# Substitutions in a nanobody directed against an N-acetyltransferase

The surface covered by the nanobody comprised a β-strand, a neighbouring helix and adjoining loops of the target, an N-acetyltransferase from the Bacteroidota/Chlorobiota group. All structures and binding effects described here were predicted by computation, not measured in the laboratory.

Target sequence: MLDVIQRLNLTIFKEQRVINTFDRDDLLMLLAYIDERPVGFKIGYRESRFVFYSAKGGVLPDHRRRGVARHLLHVMIEHARRSGYVRFAYDTFPNKHPGMTVLGLQEGFRVTRADYNTAYKDYRLRFEKKL

Starting nanobody sequence: QVKLQQSGGGLVQPGGSLRLSCAASESLRRFERPGWYRQAPGNQRELVATITSGGSIKYADSVKGRFTISRDNAKNTVYLQMNNLEPGDTAVYYCNLDRRISENYLKIYWGQGTQVTVSS

Here is the predicted structure of the unmutated complex.
């Protein structure tokens, strides 16, 4: 399973690293398939007692605009709600990944922080939604 | 590896009926929330109906009273019976099955889609 996610991550983000560590509380990894092909993934875990965090996710370019990202988000939100979390959060770089900004606003997330990220050399937004 | 075979659909006049089928290559009991979604041109994919492993059913408000989701565990098939169809029901319909592999891993399977066209 991790090897499929690693290949998707390399294709989508051109990066070897998926997340910094998989040793996380309440780790959840989602893998989406269309016609027997893996097309997208989403990884989340416990950020704090009350907050579940989506750390990374993406969909292959040729399968975007088919609702895969939105469905992965909904599955992860439902998991977090059923697990007793009060908030769901993620970060995105709107200048590089505008789709997650649009999706978050459409899904009722609020922007709660904007900071310049030195390693990525761009602004990073935090999106949060009450569960 | 899970395979989904969708069937049904087609062209129908307003007020007509269609039944969609989604046959899985594995036992339906292995999936937590079989469901149907649809996507009209220019729109996002939306939920139509789901049925949980515990038997709970949810419908989108726009289809309540007209559509019925059901399952046949012997045939590993999920159905969507669509009655009193309206032009607004025109879309590609997708079946979706979620399979829990472990407490930390979930696989999500989509069918290829079936066109439903409601036109006078």
């Amino acid at each position: 399973m991790l090897d499929v996610i690693q290949r998707l991550n390399l294709t989508i983000f051109k990066e070897q690293r998926v997340i910094n560590t998989f040793d996380r509380d309440d780790l959840l990894m989602l893998l989406a398939y269309i016609d027997e092909r893996p097309v997208g993934f989403k990884i989340g875990y416990r950020e704090s007692r009350f907050v579940f965090y989506s750390a990374k996710g993406g969909v292959l370019p040729d399968h975007r605009r088919r609702g895969v990202a939105r469905h992965l988000l909904h599955v992860m939100i439902e998991h977090a709600r059923r697990s007793g979390y009060v908030r769901f959060a993620y970060d995105t770089f709107p200048n590089k990944h505008p789709g997650m900004t649009v999706l978050g606003l459409q899904e009722g997330f609020r922007v709660t922080r904007a900071d310049y990220n030195t390693a990525y050399k761009d602004y990073r937004l935090r999106f949060e939604k009450k569960l | 590896q899970v395979k989904l075979q969708q069937s049904g659909g087609g062209l129908v006049q307003p007020g007509g009926s269609l039944r969609l089928s989604c046959a899985a290559s594995e036992s339906l009991r292995r999936f937590e929330r079989p469901g149907w979604y649809r996507q009209a041109p220019g729109n996002q994919r939306e939920l139509v109906a789901t049925i949980t492993s515990g038997g709970s059913i949810k419908y989108a408000d726009s289809v309540k009273g007209r559509f019925t989701i059901s399952r046949d565990n012997a045939k590993n098939t999920v159905y969507l019976q669509m009655n009193n169809l309206e032009p607004g029901d025109t879309a590609v319909y997708y079946c979706n099955l979620d399979r829990r592999i472990s407490e930390n891993y979930l696989k999500i399977y989509w069918g290829q889609g079936t066109q439903v066209t409601v036109s006078s």

Residues were numbered sequentially along each chain, without an antibody numbering scheme. In the starting model, binder CDR3 residues N104, L106 and I108 and framework residue W110 formed backbone hydrogen bonds with the target strand at M29, L31 and Y33. Binder Y37 and N96 met target H71 on the helix. Each design was made from, and compared with, the best one so far, termed the working design.

1. Carrying R30S, S102N and Y105F, the binder was predicted to attach more firmly. In CDR3, F105 kept the tyrosine's contacts with target M1 and M29 and added L31, suggesting that a ring without a hydroxyl suited this nonpolar patch. Binder D98 also gained a hydrogen bond to target H71. Binder positions 30 (CDR1) and 102 (CDR3) made no stable contact before or after, but no single substitution could be credited. All three were carried forward.

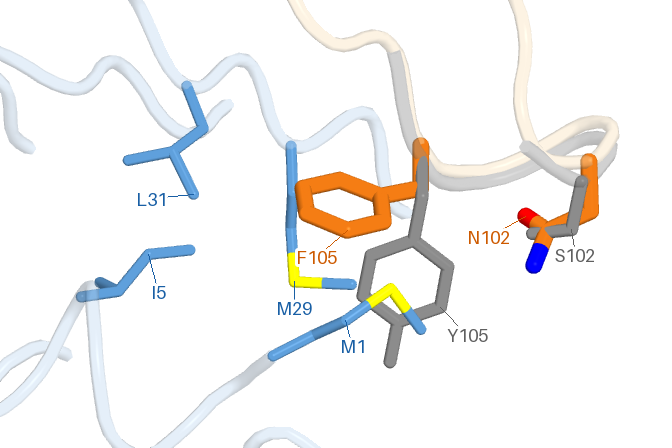
Y105F and S102N are shown with target M1, I5, M29 and L31, with old side chains in gray, new ones in orange and target residues in blue. Each close-up shows one of several predicted models, with close polar atoms joined by dashes; the text goes by what most predictions agree on, which may be fewer bonds.

2. With I57T, the binder formed a modelled interaction that roughly matched that of the working design. Neither isoleucine nor the more polar threonine engaged the target from this CDR2 position, and the substitution was not kept.

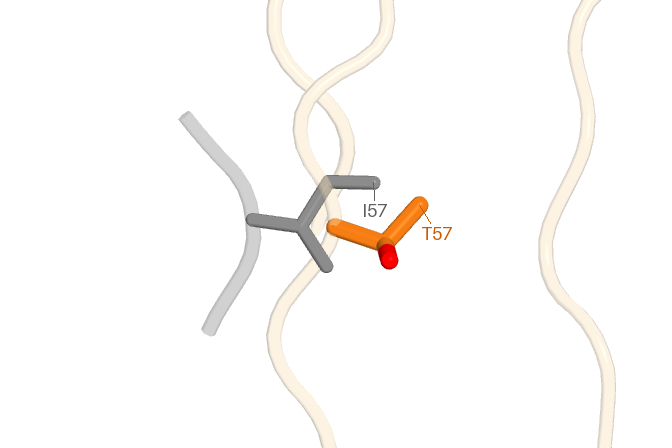
I57T is shown, with no target residue near enough to be drawn.

3. For N96T, K107R and I108V, all in CDR3, predicted binding deteriorated. T96 touched target H71 without the asparagine's hydrogen bond, and binder D98 lost its bond to the same histidine. V108 preserved the backbone pairing but exchanged target A32, H71 and V75 for L72, while R107 retained target Y33 and added M1. A looser hold on the helix may have caused the decline, and the set was dropped.

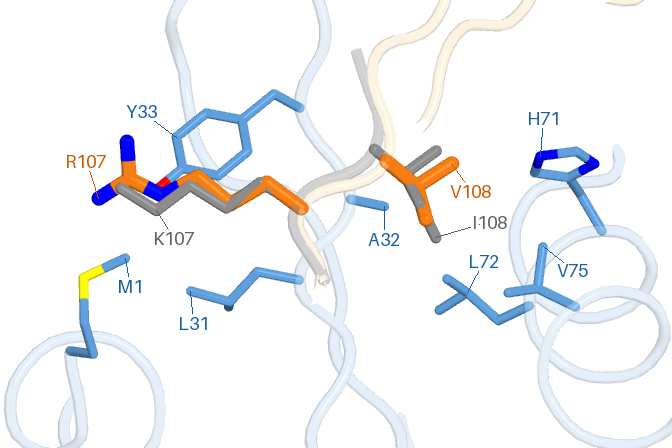
I108V and K107R are shown with target M1, L31, A32, Y33, H71, L72 and V75.

4. Carrying R29S and D98L, the binder was expected to attach more firmly. In CDR3, position 98 traded a hydrogen bond to target H71 for nonpolar contact with V75, plausibly avoiding the cost of partly burying a charge. Binder position 29 in CDR1 had no lasting contact in either form. Elsewhere, binder S53 bonded to target R82 and binder I101 reached target M1. Both substitutions entered the working design, their separate contributions unresolved.

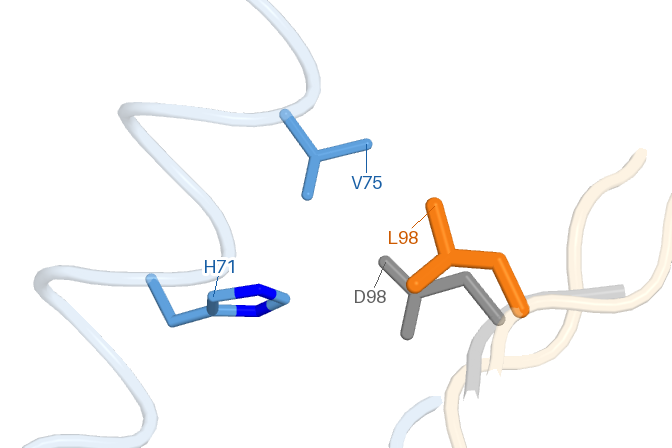
D98L is shown with target H71 and V75.

5. With L98V and Y109R in CDR3, the computed interaction was far weaker than that of the working design. V98 lay against target H71 instead of V75, and R109 replaced packing against target Y33 with a salt bridge to D35. The binder shifted, losing contacts with target E36, R66 and R82, for which the new charge pair apparently did not compensate. Neither substitution was retained.

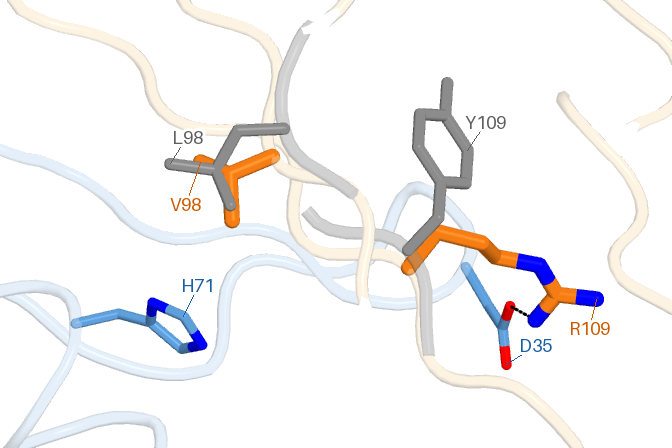
L98V and Y109R are shown with target D35 and H71, the earlier binder superposed on the new pose.

6. For N104I alone, predicted binding deteriorated sharply. This CDR3 asparagine had hydrogen-bonded to the backbone of target L27, which an isoleucine side chain cannot do. I104 instead rested against target M1 and M29, and its backbone partner changed from M29 to L31. The polar side chain, which was kept, therefore seemed to anchor this end of the pairing.

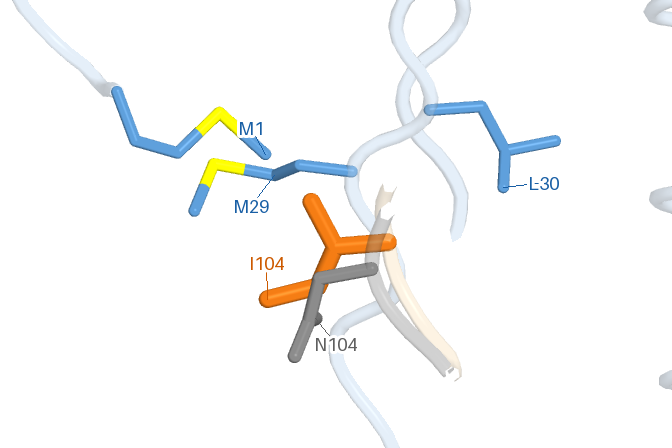
N104I is shown with target M1, M29 and L30, the earlier binder superposed on the new pose.

7. Carrying K107I, the binder was predicted to attach far less firmly. The CDR3 lysine had lain against target M1 and Y33, whereas isoleucine met L28 and L30 in a different binding pose. A flexible chain able to cover the aromatic ring while leaving its charge in water may have suited the site better than a branched one. K107 stayed.

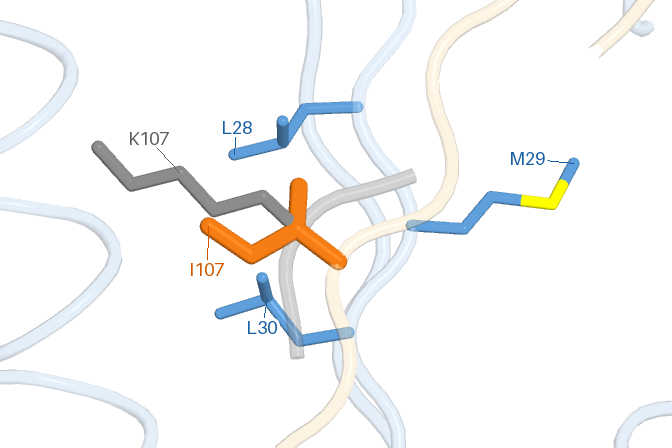
K107I is shown with target L28, M29 and L30, the earlier binder superposed on the new pose.

8. With I108Y, the modelled interaction was much weaker than that of the working design. The backbone pairing and contact with target H71 survived, but tyrosine gave up target L30 and A32 while reaching V75. Binder N96 and L98 lost their contacts with the helix. The ring was probably too bulky for the space between strand and helix, and it was not adopted.

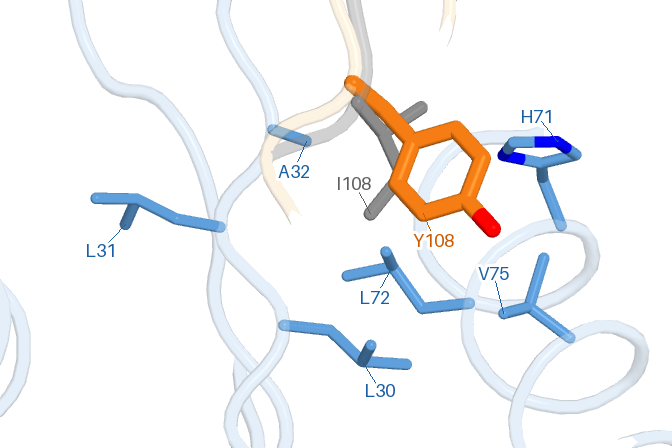
I108Y is shown with target L30, L31, A32, H71, L72 and V75.

9. For L98G and L106M, predicted binding remained essentially unchanged. Methionine reproduced the leucine's backbone pairing and its contact with target L30. Glycine gave up target V75, which suggested that this contact was dispensable and that removing the aspartate had perhaps mattered more, although compensation by M106 could not be excluded. The working design stood.

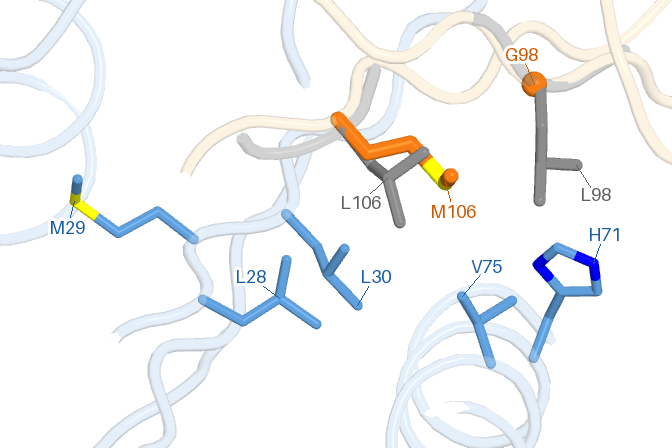
L106M and L98G are shown with target L28, M29, L30, H71 and V75.

10. Carrying F105V, L106I and I108Y, the binder was expected to attach much less firmly. CDR3 slid along the target strand, so that I106 paired with L31 and Y33, and Y108 with Y33 and D35. V105 left the patch around target M29 for Y33, and binder Y37 lost target H71. Because I108Y had been damaging alone, the role of the other two was uncertain. None was kept.

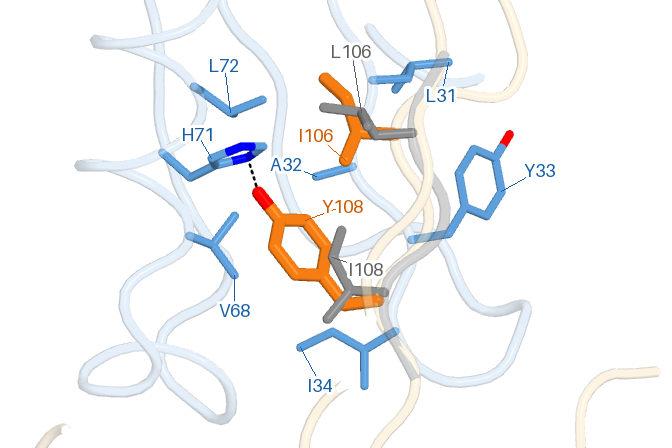
I108Y and L106I are shown with target L31, A32, Y33, I34, V68, H71 and L72, the earlier binder superposed on the new pose.

11. With P34M in CDR1, the computed interaction was stronger than that of the working design. The contacts did not explain this: neither residue engaged the target steadily, and binder S53, N96 and I101 each lost an interaction. Replacing proline may have relaxed the local backbone or improved the nanobody's internal packing. P34M was carried forward.

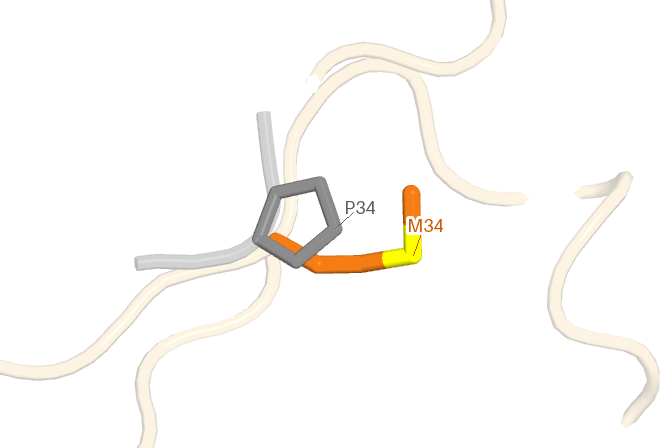
P34M is shown, with no target residue near enough to be drawn.

12. For N96R and F105E, predicted binding deteriorated greatly. N96 had only grazed target H71, and arginine found no stable partner. Glutamate left target M1, M29 and L31 to hydrogen-bond with Y33, consistent with a charge being unwelcome on the nonpolar patch. The pose shifted, and binder R33 lost a salt bridge to target E78. Both substitutions were discarded.

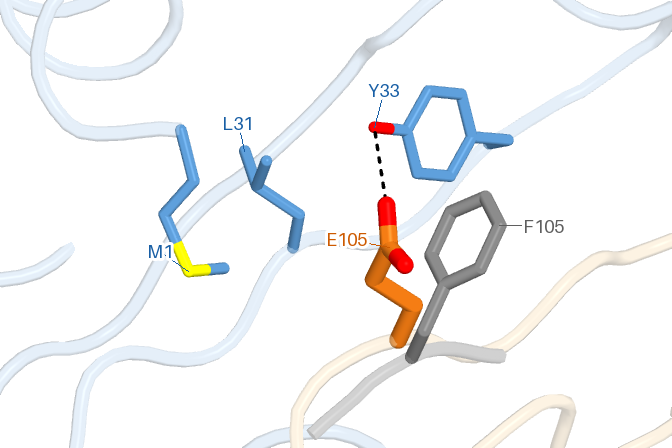
F105E is shown with target M1, L31 and Y33, the earlier binder superposed on the new pose.

13. Carrying R33T and F105Y, the binder was predicted to attach far less firmly. In CDR1, threonine touched target H71 in place of the arginine's salt bridge to E78, while Y105 exchanged target M29 for Y33 as the binder moved. The lost charge pair and the restored hydroxyl could both have contributed, and neither substitution was kept.

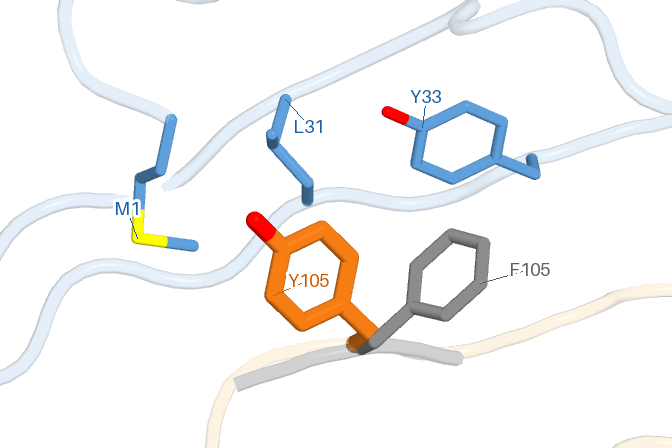
F105Y is shown with target M1, L31 and Y33, the earlier binder superposed on the new pose.

14. With N104S and I108L, the modelled interaction was weaker than that of the working design. Serine still bonded to the backbone of target L27 but lost the packing there and a bond to the D25 backbone. Leucine relinquished target L30 and reached L72 and V75. The strand pairing held, perhaps explaining a milder decline than with N104I or I108Y. The pair was set aside.

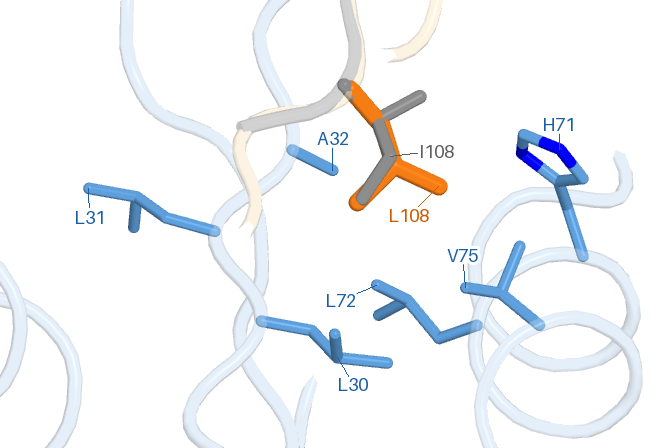
I108L is shown with target L30, L31, A32, H71, L72 and V75.

15. For I101V, F105Y and L106I in CDR3, predicted binding deteriorated severely. Position 101 made no stable contact either way. Y105 again exchanged target M29 for Y33, and I106 left target L28 and L30 for A32, L72 and V75, its backbone slipping as in design 10. β-branching at 106 may have favoured this slip, although position 105 changed in both cases. These substitutions were not retained.

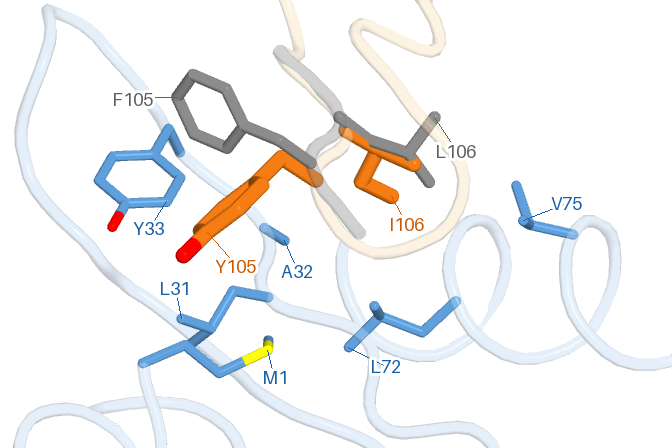
L106I and F105Y are shown with target M1, L31, A32, Y33, L72 and V75, the earlier binder superposed on the new pose.

The best overall was design 11, which combined R29S, R30S, P34M, D98L, S102N and Y105F. It was predicted to bind far better than the starting nanobody, and its interface was modelled with confidence.

Final nanobody sequence: QVKLQQSGGGLVQPGGSLRLSCAASESLSSFERMGWYRQAPGNQRELVATITSGGSIKYADSVKGRFTISRDNAKNTVYLQMNNLEPGDTAVYYCNLLRRINENFLKIYWGQGTQVTVSS

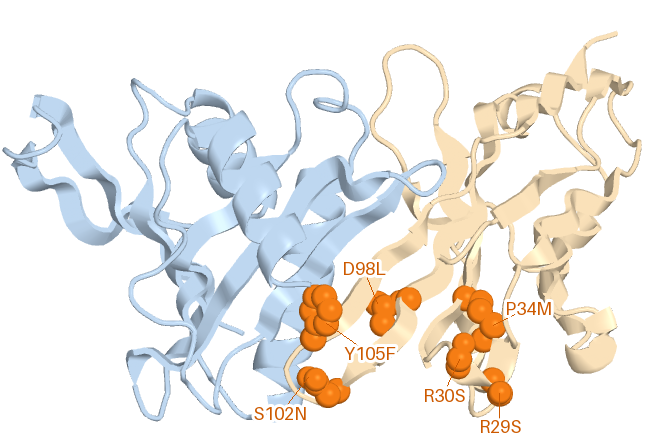
The final complex is shown with the target in pale blue, the binder in pale orange and side chains that differ from the start as orange spheres.

Taken together, the predictions favoured a binder whose residues 104 to 110 paired with the target strand in the original alignment. The preferred side chains were asparagine at 104 for the backbone of target D25 and L27, phenylalanine at 105 for target M1, M29 and L31, leucine or possibly methionine at 106 for target L30, and isoleucine at 108 between strand and helix. Binder K107 and Y109 covered target Y33, binder Y37 and W110 held target H71, and binder R33 paired with target E78. The better designs also had an uncharged residue at binder position 98, and the best had methionine at 34. The predictions disfavoured isoleucine at 104 or 107, a large ring at 108 and, less certainly, a polar or small residue at 105 or β-branching at 106. Every design that displaced the strand pairing was predicted to bind far more weakly, whatever new contacts it made.